Mutations in an antibody Fv against a halobacterial luciferase domain-containing protein

The target, a luciferase domain-containing protein from Halobacteria or possibly one domain of it: MVTTNSTSATDRGWIVETVSEWPGVETGPHRFGATEFTIDGREIGHIHGGRTLDINFPKQMKERLIADERTGEHRFAGGGWTTYRIESLEDVDHALRLCRLSYLYALLTRRRRPTGSTILAELDLDAELDRLDLDPDLRAMFERMRR

The starting Fv: VH: QVQLVQSGAEVKKPGSSVKVSCKASGGFSRSYALGWVRQAPGQGLEWVGSVVPFFDATNYARKFQGRVTITADKSSNIAYMELTSLRFEDTAVYYCARAREFFGVPFKRKDRDDDYVWGQGTTVTVSS VL: QSALTQPPSASGSPGQSVTISCTGTYNNIGGNGLVSWYQQHAGKVPKLMIFENRYRPSGVPDRFSGSKSGNTASLTVSGLQAEDEADYYCSSQVNILNPWVFGGGTKLTVL

Predicted complex (target, then binder):
Amino acid sequence: MVTTNSTSATDRGWIVETVSEWPGVETGPHRFGATEFTIDGREIGHIHGGRTLDINFPKQMKERLIADERTGEHRFAGGGWTTYRIESLEDVDHALRLCRLSYLYALLTRRRRPTGSTILAELDLDAELDRLDLDPDLRAMFERMRR
Amino acid sequence: QVQLVQSGAEVKKPGSSVKVSCKASGGFSRSYALGWVRQAPGQGLEWVGSVVPFFDATNYARKFQGRVTITADKSSNIAYMELTSLRFEDTAVYYCARAREFFGVPFKRKDRDDDYVWGQGTTVTVSS
Amino acid sequence: QSALTQPPSASGSPGQSVTISCTGTYNNIGGNGLVSWYQQHAGKVPKLMIFENRYRPSGVPDRFSGSKSGNTASLTVSGLQAEDEADYYCSSQVNILNPWVFGGGTKLTVL
């Protein structure tokens, strides 16, 4: 079985165009020419030149993701920031999974605000979390927030 | 509700080509993909290839690489599968189906199962 | 030669339960693979019974259930009825850019 990937797509527009369509997401400029993604005042992350994705997670979630080698340390920022390099079409899929994870967390932090409550009422959160194939510890973090 | 409507049955000679169309009544979204699956008489389901219309990204099964071309016209919401150098064993029903979407808008509860819609099938018969 | 392995046949009497297995690898089931199950009666288009491992589309009876554990997905049909006699196919796709793989099919006979 042979797959054909578009290797010309470090996908300079796919991540920005895709994430910007997610309910409640706003895009804007970020320093150093990057594009920033926010939802209701919370930054999900930002992307430099379509190749370097900086993604914000809660610190405990960041630590588990890095330990599982799903993302990397941010060279300069502390806190919950991670960095993921995008060089192939397969990396685009993984980058979008990381963005979706940060987005779902951000939505849950906004669950009692009008934006968050409206979006979460229509979203199939269980299906979204199942698609991300989270380890039990990461899944438990989300379940604690739902309560 | 999305429907996938395919072109009609075709009878073709060995060595010729066939181009099957698939129209998506709800249109293409940014991250929706169409997969092509065939079933020869008495056989199981076999993936031929897929296309992501918005990004013109294609993925073909190795068995068909070099003989298949899958395209999509976003303005008409029609996808096409062209299979060349037809052989007798290419006789099958060819289905288009909406493939699993990951890149797109998060699933809404009311729309969850719409991502797995199949066309009615197009019978392609290769005979001399 | 199918990427996913199913038993070629299964059977049960009316009212019984039958489980059909679908075994793959980490790369197509055990990791991020999303499993679907299709029912196909002779001469008909495959009908989606289970998607994303365990969810039922509207109109599919709750006696059809799906699960995934490790590299194996399972379809369980409880309370077997005569109309359940059909071919059943599993499929899996990790994402849109990965191969969409199918099992060889299982012929379910209701005795």
């Amino acid at each position: 079985m042979v797959t054909t990937n578009s290797t010309s797509a470090t996908d300079r527009g796919w991540i920005v165009e895709t994430v910007s369509e997610w309910p409640g997401v706003e895009t804007g400029p970020h320093r150093f020419g990057a594009t920033e993604f926010t939802i209701d005042g919370r930054e999900i992350g930002h992307i430099h030149g379509g190749r370097t994705l900086d993604i914000n997670f809660p610190k405990q979630m960041k630590e588990r993701l890095i330990a599982d080698e799903r993302t990397g340390e941010h060279r300069f920022a502390g806190g919950g920031w991670t960095t993921y390099r995008i060089e192939s079409l397969e990396d685009v899929d993984h980058a979008l999974r990381l963005c979706r994870l940060s987005y779902l967390y951000a939505l849950l932090t906004r669950r009692r605000r009008p934006t968050g409550s409206t979006i979460l009422a229509e979203l199939d959160l269980d299906a979204e979390l199942d698609r991300l194939d989270l380890d039990p510890d990461l899944r438990a973090m989300f379940e604690r927030m739902r309560r | 509700q999305v429907q996938l409507v395919q072109s009609g049955a075709e009878v073709k000679k060995p060595g010729s080509s066939v181009k099957v169309s698939c129209k998506a009544s709800g249109g293409f979204s940014r991250s929706y993909a169409l997969g092509w699956v065939r079933q020869a008489p008495g056989q199981g389901l076999e993936w031929v290839g897929s296309v992501v219309p918005f990004f013109d990204a294609t993925n073909y099964a190795r068995k068909f690489q070099g003989r298949v071309t899958i395209t999509a016209d976003k303005s008409s919401n029609i996808a096409y599968m062209e299979l060349t150098s037809l052989r007798f064993e290419d006789t099958a029903v060819y289905y288009c189906a909406r493939a699993r979407e990951f890149f797109g808008v998060p699933f809404k509860r009311k729309d969850r199962d719409d991502d797995y819609v199949w066309g009615q099938g197009t019978t392609v018969t290769v005979s001399s | 030669q199918s990427a996913l392995t199913q038993p070629p046949s299964a059977s049960g009497s009316p009212g019984q339960s039958v489980t059909i297995s679908c075994t793959g690898t980490y790369n197509n089931i055990g990791g991020n693979g999303l499993v679907s199950w299709y029912q196909q009666h002779a001469g008909k288009v495959p009908k989606l019974m289970i998607f994303e491992n365990r969810y039922r589309p509207s109109g599919v009876p709750d006696r059809f259930s799906g699960s995934k554990s490790g590299n194996t997905a399972s379809l369980t049909v409880s309370g077997l009825q005569a109309e359940d006699e059909a071919d059943y196919y599993c499929s899996s796709q990790v994402n849109i850019l990965n191969p969409w793989v199918f099992g060889g099919g299982t012929k379910l006979t209701v005795l």

Numbering is sequential along each chain. Binder residues are labelled heavy or light, and all others belong to the target. Every structure and effect on binding here comes from a model's predictions, and none is measured.

The site is largely helical. In the starting design, heavy CDR3 reaches a nonpolar patch around Trp22, Pro23, Leu96 and Leu123, while heavy CDR2 rests on Trp14. Charged residues surround these contacts, including Glu17, Glu21, Asp93, Arg97, Asp124, Asp130 and Arg131. Each mutant is compared with its parent, the best design so far.

1. The first mutation is heavy phenylalanine 107 to arginine, at a CDR3 position whose backbone hydrogen-bonds to that of Asp124. By the model, the mutant is more likely to bind, and it becomes the parent. The arginine only grazes Glu122, Leu123, Asp124 and Glu128. No salt bridge explains the gain, though a positive charge may suit this acidic stretch better than an aromatic ring.

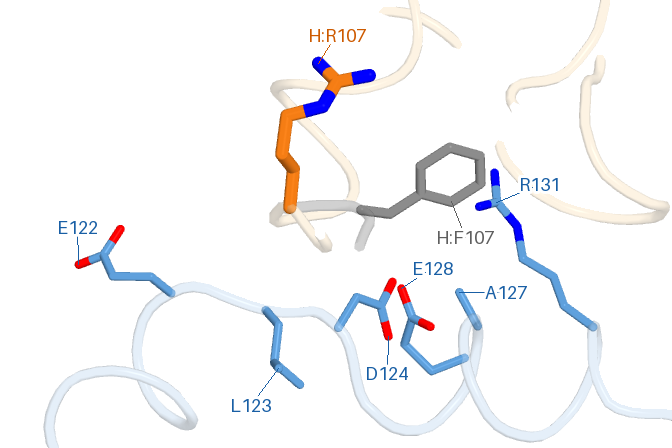
Heavy phenylalanine 107 to arginine near Glu122, Asp124 and Glu128, with the old side chain gray, the new one orange and target residues blue. Throughout, dashed lines are the polar contacts of just the one model drawn; the discussion ignores those that don't recur across predictions.

2. Heavy valine 105 to proline comes with light glycine 33 to alanine. The valine packs against Glu21 and Pro23, while the glycine, in CDR1, has no stable contact. The pair is predicted to be helpful, and both are carried forward. The proline stays against Glu21, and the alanine remains off the target. Heavy Pro106 now reaches Glu128, and new backbone hydrogen bonds link heavy Phe102 to Arg131 and light Asn32 to Asp133. Either mutation could steady its loop, so neither can be credited alone.

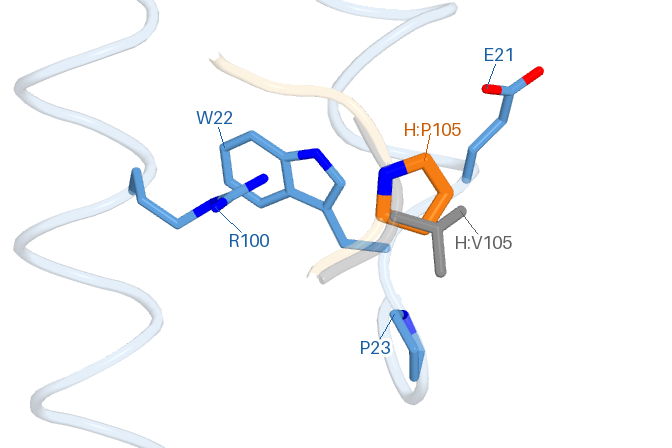
Heavy valine 105 to proline beside Glu21, Trp22 and Pro23.

3. This mutant combines heavy arginine 30 to serine with heavy arginine 109 to serine. The former, in CDR1, forms salt bridges with Glu17 and Glu21, and the latter, in CDR3, with Asp124. The model finds the pair harmless but no improvement, so the parent stays. Heavy Ser30 hydrogen-bonds to Glu21 and heavy Ser109 to Asp124, which may make up for the lost ion pairs.

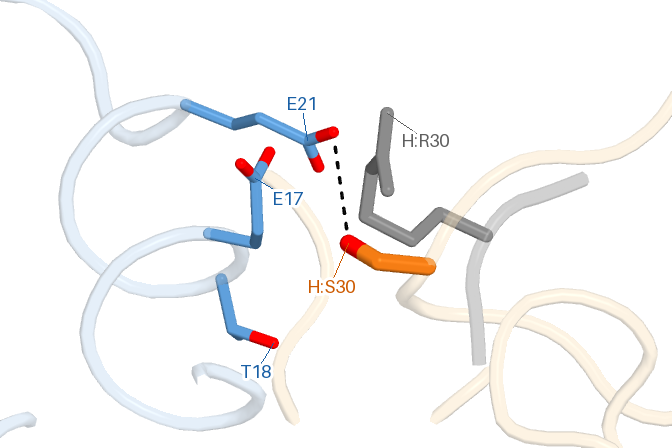
Heavy arginine 30 to serine beside Glu17, Thr18 and Glu21.

4. Heavy proline 106 to tryptophan alters a residue nestled among Trp22, Pro23, Arg100, Leu123 and Glu128. The mutation is predicted to be very harmful and is dropped. The model can no longer place the Fv with confidence. Tryptophan is probably too large for this space, and it also removes proline's restraint on the loop.

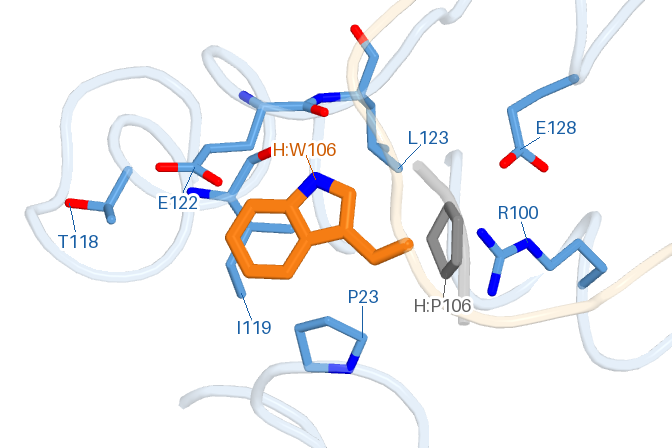
Heavy proline 106 to tryptophan near Pro23, Arg100, Leu123 and Glu128.

5. Heavy proline 106 to tryptophan is now paired with heavy phenylalanine 55 to serine, replacing a CDR2 ring that lies on Trp14. This mutant is far less likely to bind, by the model, and is discarded. Again no reliable binding arrangement emerges. The tryptophan does this by itself, so the serine's effect is unknown.

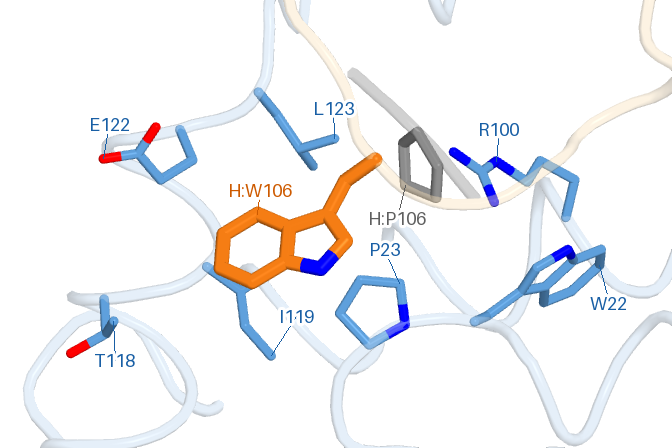
Heavy proline 106 to tryptophan in the double mutant, near Trp22, Pro23, Arg100 and Leu123.

6. Light glycine 31 to leucine changes a CDR1 residue that just brushes Asp133. It is predicted to be harmless, with no gain, and is not kept. The leucine only skims Arg70 and Asp133, while heavy CDR3 trades some contacts for others. This charged edge seems to offer a nonpolar side chain little to pack against.

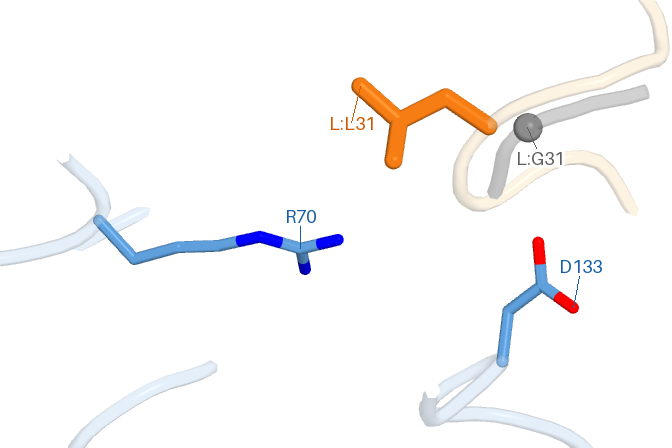
Light glycine 31 to leucine near Arg70 and Asp133.

7. Light tyrosine 55 to phenylalanine removes the hydroxyl from a CDR2 residue that hydrogen-bonds to Asp130 and rests on Ala127. The model rates the mutant less likely to bind, and the tyrosine stays. Phenylalanine keeps neither contact, which suggests that the hydrogen bond also holds the ring against the target.

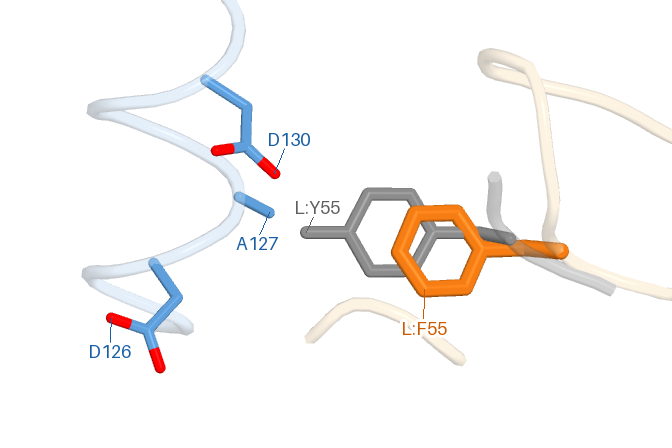
Light tyrosine 55 to phenylalanine near Ala127 and Asp130.

8. Heavy arginine 30 to phenylalanine replaces the salt-bridge partner of Glu17 and Glu21. The predicted effect is harmful, so the parent stands. The ring packs on Glu17, Thr18 and Glu21 but offers the carboxylates neither a charge nor a hydrogen bond. Since serine is tolerated here in mutant 3, the position probably needs polarity more than arginine itself.

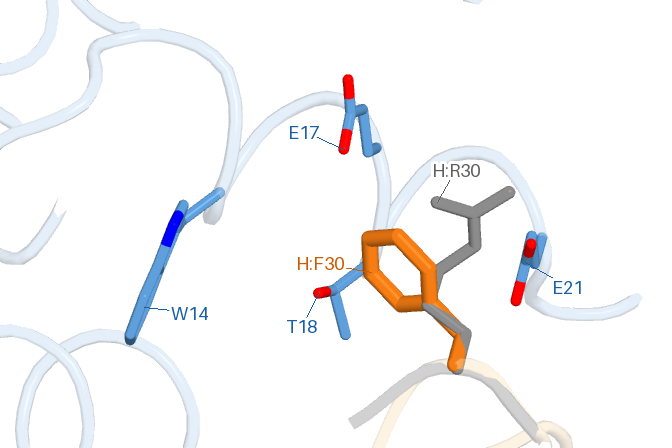
Heavy arginine 30 to phenylalanine beside Glu17, Thr18 and Glu21.

9. Heavy phenylalanine 103 to tyrosine adds a hydroxyl to a CDR3 ring packed among Leu96, Arg97, Arg100 and Leu132. The old residue's backbone hydrogen-bonds to Trp22 and Arg100. By the model, binding becomes less likely, and the mutation is set aside. The tyrosine gains hydrogen bonds to Asp93 and Arg97 but loses its contacts with Arg100 and Leu132. Satisfying the hydroxyl appears to draw the ring out of a better seat.

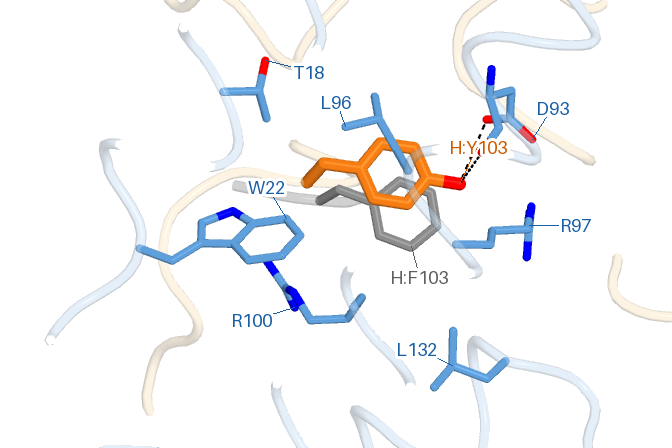
Heavy phenylalanine 103 to tyrosine among Asp93, Leu96, Arg97, Arg100 and Leu132.

10. Heavy arginine 109 to histidine changes the residue that packs on Asp124 and pairs with its charge. The mutant is about as likely to bind as the parent, by the model, and is not carried forward. The histidine rests on Ala127 instead, and heavy Lys108 gains contacts with Glu122 and Leu123. These may offset the missing salt bridge.

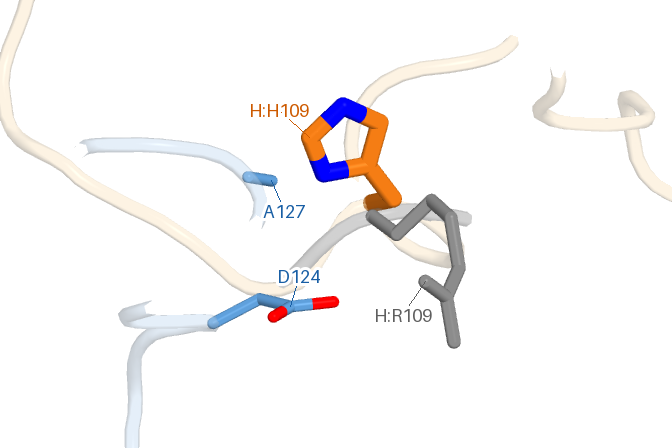
Heavy arginine 109 to histidine near Asp124 and Ala127.

11. Heavy arginine 112 to leucine removes a CDR3 charge lying close to the like charge of Arg131. The predicted effect is neutral, leaving the parent in place. The leucine hardly reaches Ala127 and Arg131. Any repulsion may be weak, or its relief may be cancelled by lost contacts, such as that of heavy Pro106 with Trp22.

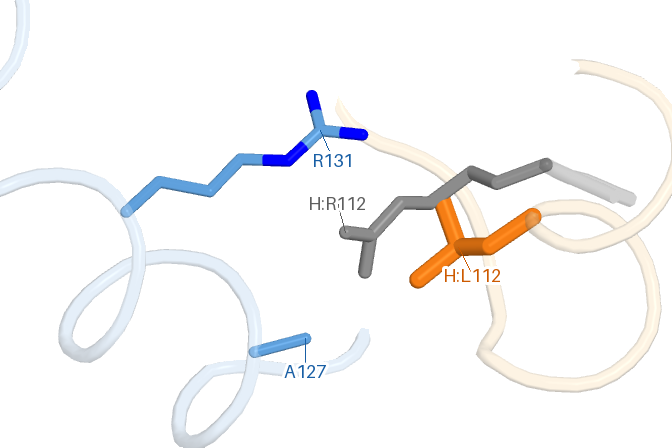
Heavy arginine 112 to leucine near Ala127 and Arg131.

12. Heavy phenylalanine 102 to proline alters a CDR3 residue that holds Arg131 through a backbone hydrogen bond. The model predicts a helpful change, and this mutant becomes the parent. The proline makes only glancing contact with Arg100 and Arg131. However, heavy Phe103 now packs on Arg131, heavy Phe55 reaches Glu17, and heavy Arg100 no longer crowds the charge of Arg131. Several hydrogen bonds are lost and heavy Glu101 nears the like-charged Asp93, so the gain plausibly comes from a better loop shape.

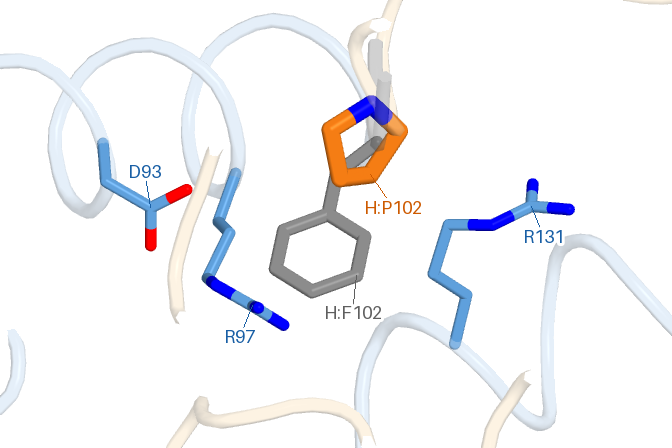
Heavy phenylalanine 102 to proline near Asp93, Arg97 and Arg131.

13. Heavy asparagine 59 to histidine concerns a CDR2 residue in faint contact with Val2. The mutation is predicted to be harmless without helping, and is left out. The histidine hydrogen-bonds to Thr4, but a bond to the possibly mobile end of the target chain may be worth little.

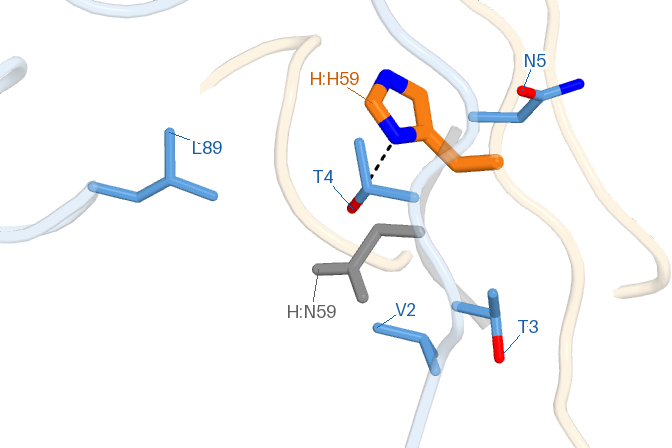
Heavy asparagine 59 to histidine near Val2, Thr4 and Asn5.

14. Heavy arginine 109 to serine, now on its own, replaces the salt-bridge partner of Asp124. Binding is less likely, by the model, so the arginine is retained. The serine hydrogen-bonds to Asp124, as it does in mutant 3, where the predicted effect is neutral. That mutant has another parent and a second mutation, so the value of this salt bridge seems to depend on context.

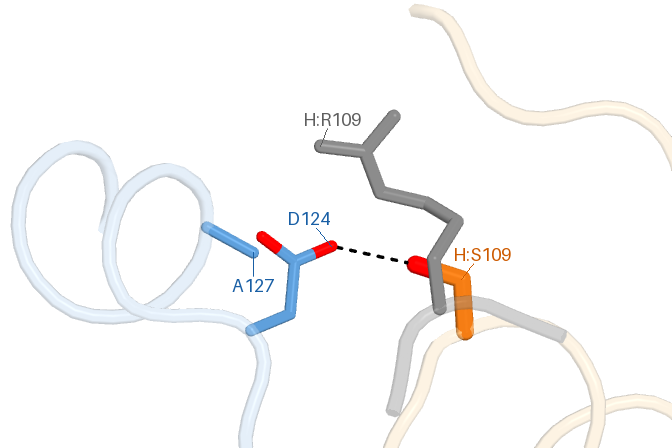
Heavy arginine 109 to serine near Asp124 and Ala127.

15. Light isoleucine 96 to asparagine changes a CDR3 residue packed against Trp14. The model predicts a very harmful effect, and the parent is kept. The asparagine has no lasting contact with the target, and a new salt bridge from heavy Arg112 to Asp124 does not compensate. The likely cause is the loss of nonpolar cover over the indole ring.

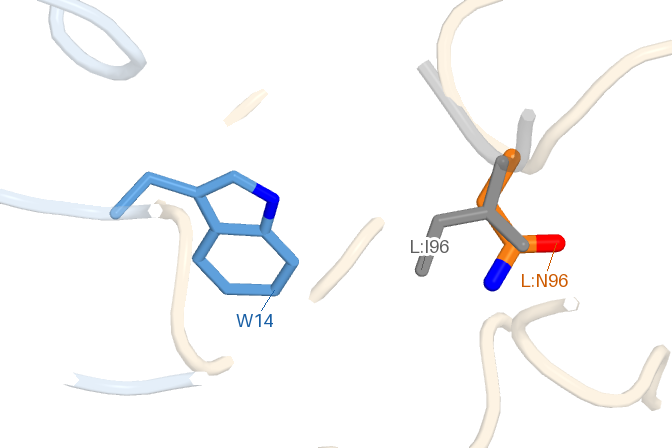
Light isoleucine 96 to asparagine beside Trp14.

The best design overall is mutant 12, which carries heavy Pro102, heavy Pro105, heavy Arg107 and light Ala33. By the model, it is far more likely to bind than the starting Fv, and its interface is predicted with confidence.

The final Fv: VH: QVQLVQSGAEVKKPGSSVKVSCKASGGFSRSYALGWVRQAPGQGLEWVGSVVPFFDATNYARKFQGRVTITADKSSNIAYMELTSLRFEDTAVYYCARAREPFGPPRKRKDRDDDYVWGQGTTVTVSS VL: QSALTQPPSASGSPGQSVTISCTGTYNNIGGNALVSWYQQHAGKVPKLMIFENRYRPSGVPDRFSGSKSGNTASLTVSGLQAEDEADYYCSSQVNILNPWVFGGGTKLTVL

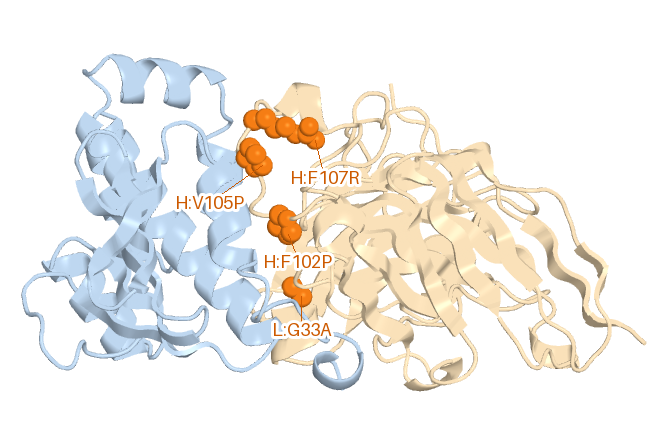
The final complex, with the target pale blue, the binder pale orange and the side chains that differ from the start as orange spheres.

Against this target, the predictions favor closely fitted nonpolar side chains at the center. They place phenylalanine at heavy 103 against Leu96, Arg100 and Leu132, a compact proline at heavy 106 against Trp22, Pro23 and Leu123, and a hydrophobic residue such as isoleucine at light 96 on Trp14. Proline at heavy 102 also helps, probably by shaping CDR3, while heavy Pro105 is supported only together with light Ala33.

Around the acidic rim, the predictions favor polar or positive partners: a hydroxyl at light 55 for Asp130, arginine or possibly serine at heavy 30 for Glu17 and Glu21, and arginines at heavy 107 and 109 near Asp124. They argue against bulk at heavy 106, a ring hydroxyl at heavy 103, a polar residue at light 96, and phenylalanine at heavy 30 or light 55. The mutations tried at light 31, heavy 59 and heavy 112 bring no predicted gain.